# Shaping a minibinder against a DUF4442 domain-containing protein

Target, a DUF4442 domain-containing protein: MSSEFPGDPAPPDPAPPWPPSLPVGNIPAMTTEQMPIGDMLAATVPMVRTLNLEFLETTADRAVLRLPDQPDYHNHIAGPHAGAMFTLAESASGAIVLTAFGDQLSRAVPLAVRAEIDYKKVAKGPVTATATLGRPAVDVVAELDAGGRPEFPVTIEIQRESDGAVTGVMTVVWTLRPNS

Starting minibinder, 65 residues: SEELYRRFERAAEVARQVFAEHPEVDDFSPDIPIAAGIMRAFIEHGGNPSDEEVAKAIAEALKRN

In silico complex, binder last:
Amino acid sequence: MSSEFPGDPAPPDPAPPWPPSLPVGNIPAMTTEQMPIGDMLAATVPMVRTLNLEFLETTADRAVLRLPDQPDYHNHIAGPHAGAMFTLAESASGAIVLTAFGDQLSRAVPLAVRAEIDYKKVAKGPVTATATLGRPAVDVVAELDAGGRPEFPVTIEIQRESDGAVTGVMTVVWTLRPNS
Amino acid sequence: SEELYRRFERAAEVARQVFAEHPEVDDFSPDIPIAAGIMRAFIEHGGNPSDEEVAKAIAEALKRN
């Protein structure tokens, strides 16, 4: 497979002072699909790094993150602490929003409006969080195109790895705030 | 790659500096706006933005509408 950053290859393109201005829409940018969102979040968000969150899938359709079984983040029954599960789920929520709307970031900023979590079955061992959009991304973008400030939910299911049982469900409502 | 990871770490340092320069940002959590600003800067500049390009994207993301 190609490297994660095929556009980060040869820094040393020397010769001319590279272009003084970049035309809108013609910038030789990396794509959202080329962006290693997991590495970016781990490098920039200490809590993601501290919890050792693993990014198993980061596509426009879903984000799947894993919280390894780690004694330092256990509750007193040796399952993951509820706060660690919250952080896992909210990180998955941010990941799907950045992945699904990465091509909108030049004109809009995602903001979380509210979050709620329901804890379900007992969590033990590693858990995964699967985040999906509650509205088709194309509909959200169409609302933005029409000059609106769209809102959309993200649903995150937390499952224990041993049998797939749901240990929590988070919903985060997001908006895309236009730059102007 | 390991080099791109270091560039992300540098961008986080820039973000802390930019946020410190914006004490008016006190009415929303900046976590995701900062991440979006960093991501925008990397996408727009082929994975190798300058500190100034990162700072500009973050400052714009911190603006309130």
């Amino acid at each position: 497979m190609s490297s994660e950053f095929p556009g980060d290859p040869a820094p040393p393109d020397p010769a001319p002072p590279w272009p003084p201005s970049l035309p809108v829409g013609n910038i030789p940018a990396m794509t959202t699909e080329q962006m290693p969102i997991g590495d970016m979040l781990a490098a920039t968000v200490p809590m993601v790094r501290t919890l050792n969150l693993e990014f198993l899938e980061t596509t426009a359709d879903r984000a799947v993150l894993r919280l390894p079984d780690q004694p330092d983040y256990h509750n007193h029954i040796a399952g993951p602490h509820a706060g660690a599960m919250f952080t896992l789920a909210e990180s998955a929520s941010g990941a799907i929003v950045l992945t699904a709307f990465g091509d909108q970031l030049s004109r809009a900023v995602p903001l979380a409006v509210r979050a709620e979590i329901d804890y379900k079955k007992v969590a033990k061992g590693p858990v995964t969080a699967t985040a999906t959009l509650g509205r088709p991304a194309v509909d959200v973008v169409a609302e933005l195109d029409a000059g609106g400030r769209p809102e959309f939910p993200v649903t995150i299911e937390i499952q224990r790895e041993s049998d797939g049982a749901v240990t929590g469900v988070m919903t985060v409502v997001w908006t895309l705030r236009p730059n102007s | 790659s390991e080099e791109l990871y270091r560039r992300f770490e540098r961008a986080a340092e820039v973000a802390r500096q930019v946020f410190a320069e914006h004490p008016e940002v006190d009415d929303f959590s900046p976590d995701i706006p900062i991440a979006a600003g960093i991501m925008r800067a990397f996408i727009e500049h082929g994975g190798n933005p300058s500190d100034e390009e990162v700072a500009k994207a973050i400052a714009e993301a911190l603006k309130r509408n």

The site is largely hydrophobic. Binder helix 1 lies along target Met35 to Thr44, helix 2 reaches across to target Leu98, Leu105 and Pro110, and the end of helix 3 meets target Arg177. All structures and binding outcomes here come from computation rather than experiment.

## The strand edge and central patch

How does a mutant carrying P33A and A61V fare?

Prediction: The pair is predicted to be advantageous and becomes the baseline. Ala33 loosens proline's contact with target Val109 and Leu111, while Val61 now rests against Val109 and keeps its backbone hydrogen bond to target Arg177. Binder Ile32 also reaches target Gly94 and Leu98. Helix 2 may sit more snugly, but neither mutation can be credited alone.

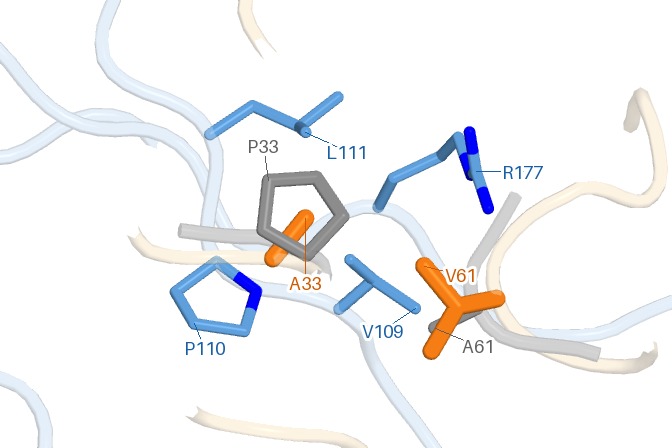
P33A and A61V beside target Val109, Leu111 and Arg177, with old side chains gray, new ones orange and target residues blue. Dashes in these pictures mark polar contacts in a single prediction; the discussion ignores those that don't recur across predictions.

What does F42L do in helix 2?

Prediction: The mutant comes out far behind. Leucine touches target Met35 as phenylalanine does, but binder Tyr5 and Glu9 lose target Ala42 and Ala43, respectively. The ring may help position the neighboring helix, although local contacts hardly explain so large a drop.

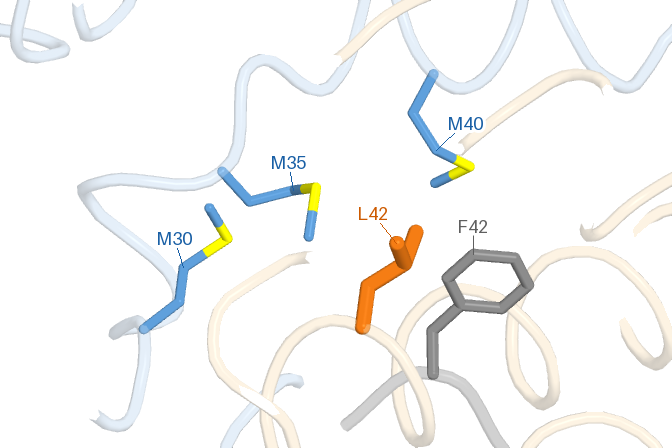
F42L beside target Met30, Met35 and Met40.

What happens with Y5F and M39F together?

Prediction: The combination is predicted to be severely damaging. Phe5 keeps tyrosine's partners, target Asp39, Ala42 and Ala43. Phe39 retains methionine's contacts, including target Ile37, Met40 and Leu98, and adds Gly102. A rigid ring may fit this patch less well than a flexible chain, but the missing hydroxyl at binder position 5 could also matter.

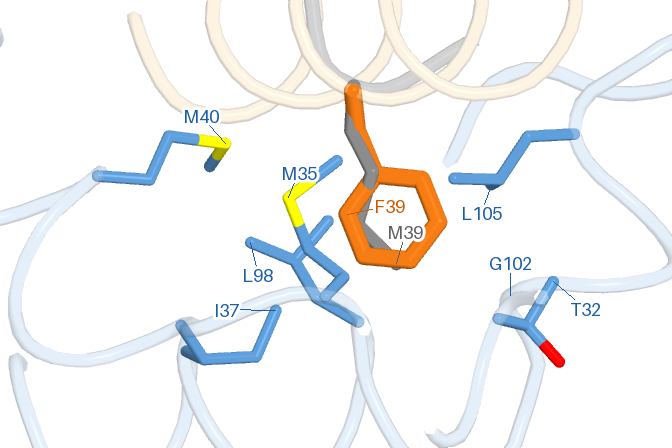
M39F among target Met35, Ile37, Met40, Leu98 and Gly102.

How does F42S compare with the baseline?

Prediction: It comes out behind. The small, polar serine only grazes target Met30 and Met35, probably sacrificing the ring's hydrophobic packing on Met35. New contacts from binder Arg10 and Val14 to target Trp18 might explain why it costs less than leucine.

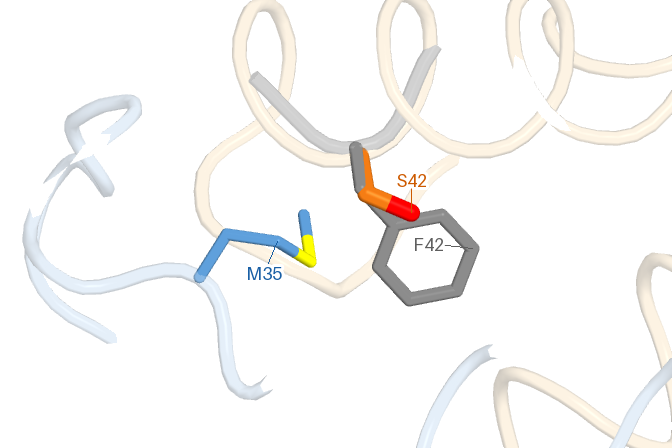
F42S near target Met35, with the old binder overlaid on the new pose.

What follows from M39Y alone?

Prediction: This mutation is predicted to be damaging. Tyrosine keeps methionine's partners and adds target Gly102. Binder Ile43 gains target Met30 and Met35, while binder Phe42 loses Met35, suggesting that the ring rearranges an already filled patch.

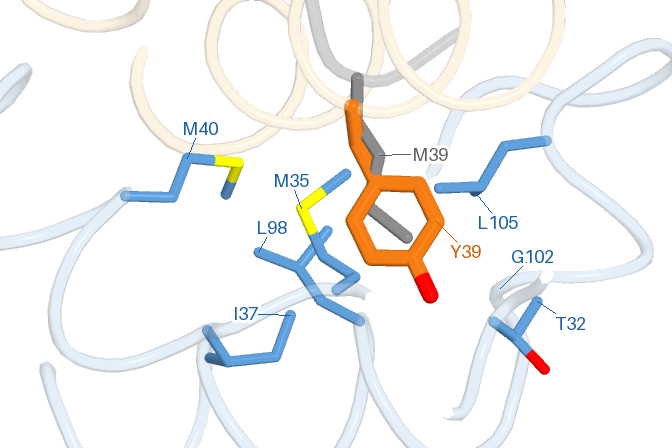
M39Y among target Met35, Met40, Leu98, Gly102 and Leu105.

## The flanks of the central patch

Where does a mutant with A36Y and G46V land?

Prediction: It comes out far behind. Binder Ala36 sits against target Leu105 and Pro110; tyrosine adds Leu98, Val109 and hydrogen bonds to the target backbone at Phe101 and Leu105. However, binder Met39 loses target Leu105, and binder Arg40 loses target Ser106. In the loop, Val46 brushes less of the target than glycine does. Crowding or lost loop flexibility could be responsible.

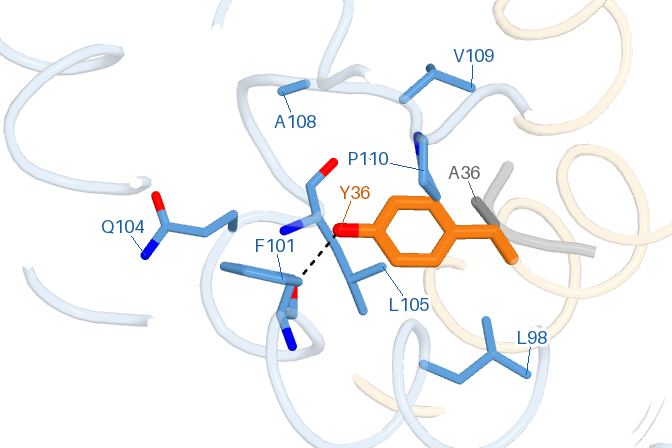
A36Y beside target Phe101, Leu105, Val109 and Pro110.

What is the effect of pairing F8L with I43H?

Prediction: The pair is predicted to be strongly damaging. In helix 1, Leu8 keeps target Met40 and Ala43 but gives up Met35, Pro36 and Asp39. In helix 2, His43 skims only target Met30, where isoleucine lightly touches a wider patch. Reduced hydrophobic coverage is a plausible cause, though the two effects cannot be separated.

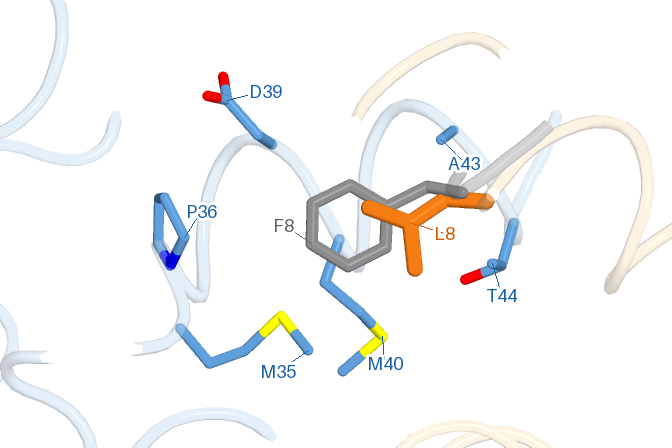
F8L facing target Met35, Pro36, Asp39, Met40 and Ala43.

How does helix 1 respond to E9S?

Prediction: The mutation is predicted to be tolerated, with about the same result, and is not carried forward. Glutamate lies against target Ala43, which serine scarcely reaches, so this contact seems dispensable.

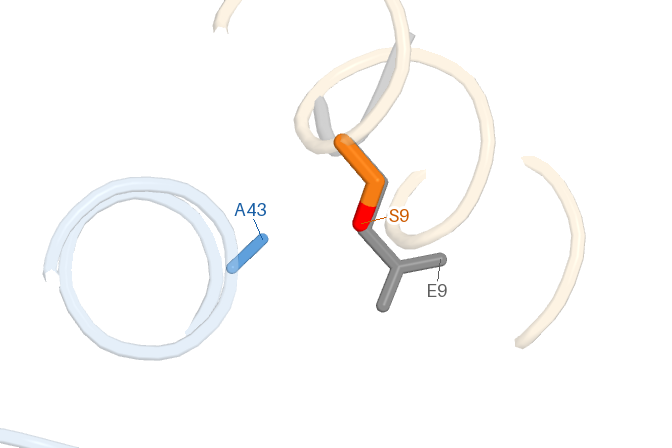
E9S beside target Ala43.

What comes of combining M39G and R40V?

Prediction: The mutant comes out behind. Glycine gives up methionine's extensive packing, leaving faint contact with target Met35 and Met40, while Val40 retains arginine's partners, target Leu105 and Ser106. The emptied patch is a likely cause, although both new residues also tend to weaken helices.

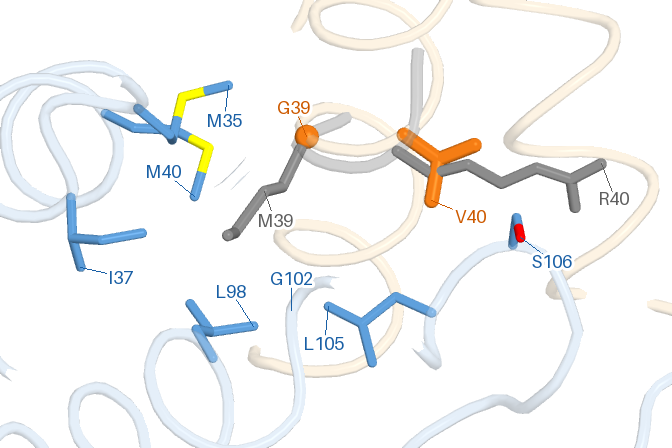
M39G and R40V near target Met35, Met40, Leu105 and Ser106.

## The target loop around Met30

How do A20E and I43E fare together?

Prediction: They come out far behind. Binder position 20 has no lasting target contact before or after. Glu43 replaces isoleucine's light contacts with packing against target Met30 and a hydrogen bond to Thr32, while binder Phe42 loses target Met35. That bond may not repay the cost of placing a charge among methionines, though A20E could contribute.

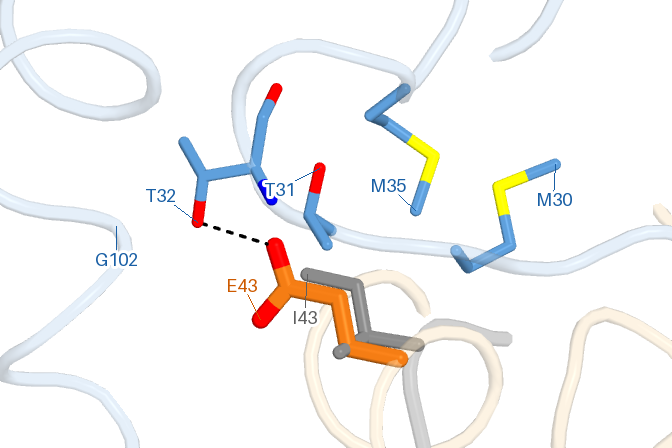
I43E beside target Met30, Thr32 and Met35.

What difference does I43L make?

Prediction: It comes out ahead and joins the baseline. Where isoleucine only brushes the surface, leucine settles against target Met30, Thr31 and Met35, and its backbone hydrogen-bonds to that of Met30. The two side chains are equal in size, so leucine's more distant branch point probably suits this loop better.

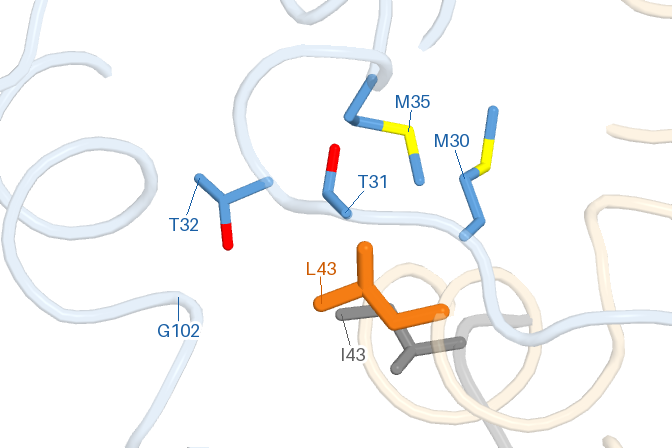
I43L beside target Met30, Thr31 and Met35.

What happens when M39F accompanies L43I?

Prediction: This mutant is predicted to be severely damaging. Phe39 adds target Thr32 and Gly102 to methionine's contacts, while Ile43 loses target Thr31 but keeps the backbone bond to Met30. Undoing the leucine probably explains part of the drop, and the rest fits the poor showing of other rings at binder position 39.

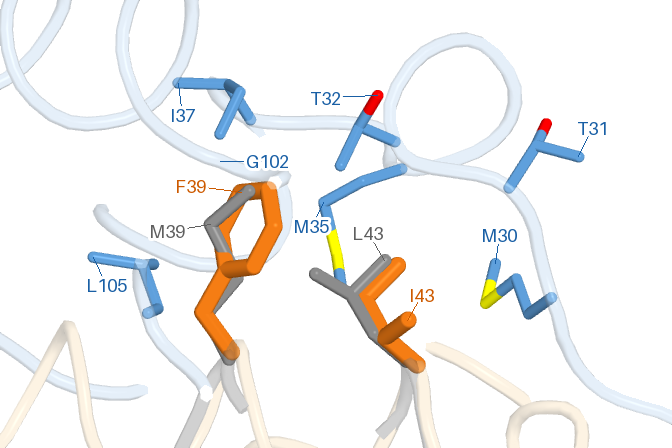
M39F and L43I among target Met30, Thr31, Thr32, Met35 and Gly102.

How does L43F compare?

Prediction: It comes out far behind. Phenylalanine keeps leucine's contacts and adds target Thr32 and Gly102, so lost contacts cannot explain the result. The ring may be too bulky to fit without strain.

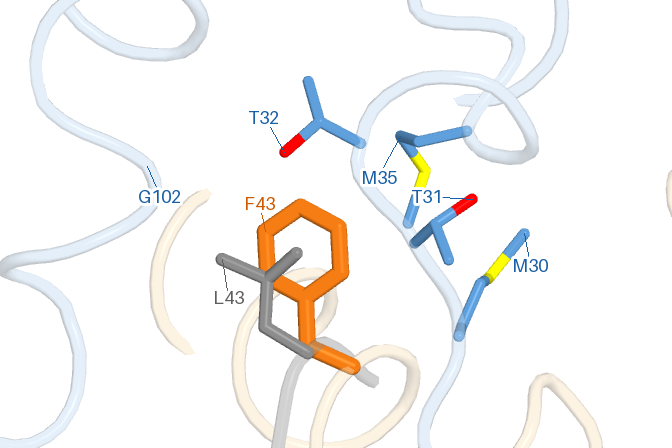
L43F beside target Met30, Thr32, Met35 and Gly102.

## The rim of the interface

What results from F19R with S29V?

Prediction: The pair is predicted to be advantageous and enters the baseline. Binder position 19, in helix 1, makes no lasting target contact either way, and Val29, in a loop, loses serine's faint touch on target Leu111. Binder Pro30 replaces Phe28 against Leu111, and binder Asp31 and Leu43 gain target Val45 and Gly102, respectively, while helix 1 sheds some contact. The benefit seems indirect, perhaps through a reshaped loop, and cannot be assigned to either mutation.

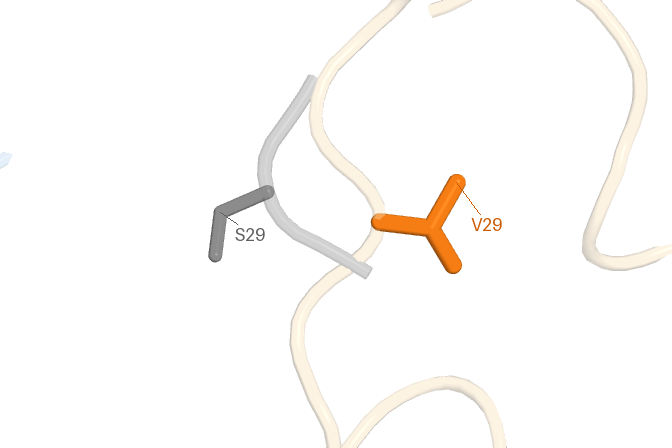
S29V, with no target residue near enough to be drawn.

What do S50N and D51Y do where helix 3 begins?

Prediction: They are predicted to be tolerated, roughly level with the baseline, and are not kept. Neither original residue holds a target contact. Asn50 grazes target Trp18, and Tyr51 lies against target Met1 and Trp18, but these peripheral contacts apparently add little.

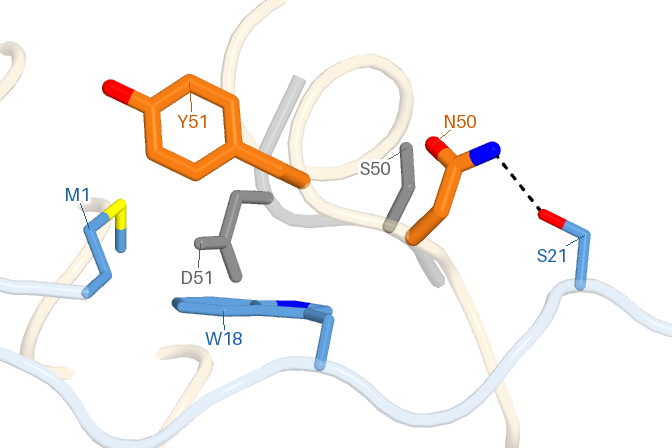
S50N and D51Y near target Met1, Trp18 and Ser21.

## The whole interface

The best design carries F19R, S29V, P33A, I43L and A61V, and comes out far ahead of the start in the prediction, with a confidently modelled interface.

Its sequence: SEELYRRFERAAEVARQVRAEHPEVDDFVPDIAIAAGIMRAFLEHGGNPSDEEVAKAIAEVLKRN

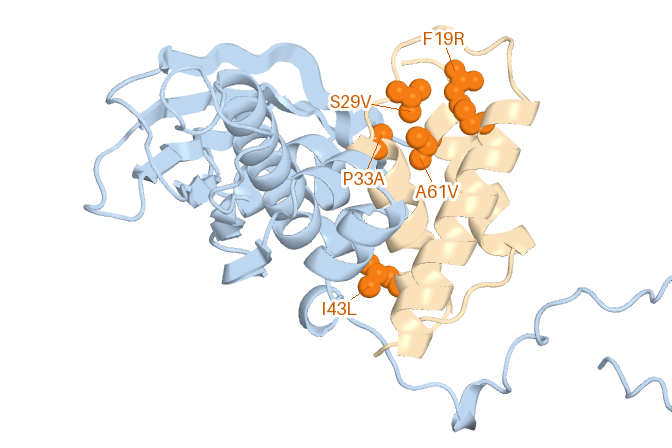
The final complex, with the target pale blue, the binder pale orange and side chains that differ from the start as orange spheres.

The predictions favor hydrophobic side chains of closely matched shape. On the binder, that means flexible Met39 in the central patch, Leu43 against the target's Met30 loop, and phenylalanine over leucine or serine at position 42. Binder Phe8 covers target Met35 to Met40, binder Ile32 meets target Leu98 and Trp174, and the binder's C-terminal backbone hydrogen-bonds to target Arg177. Support for aromatic Phe8, small Ala36, Ala33 with Val61, and Arg19 with Val29 comes only from paired mutations.

The predictions disfavor tyrosine at binder position 39 and phenylalanine at 43. Paired mutants also caution against phenylalanine or glycine at 39, histidine or glutamate at 43, and bulk at 36. In the center of this site, a comfortable fit appears to matter more than added contacts.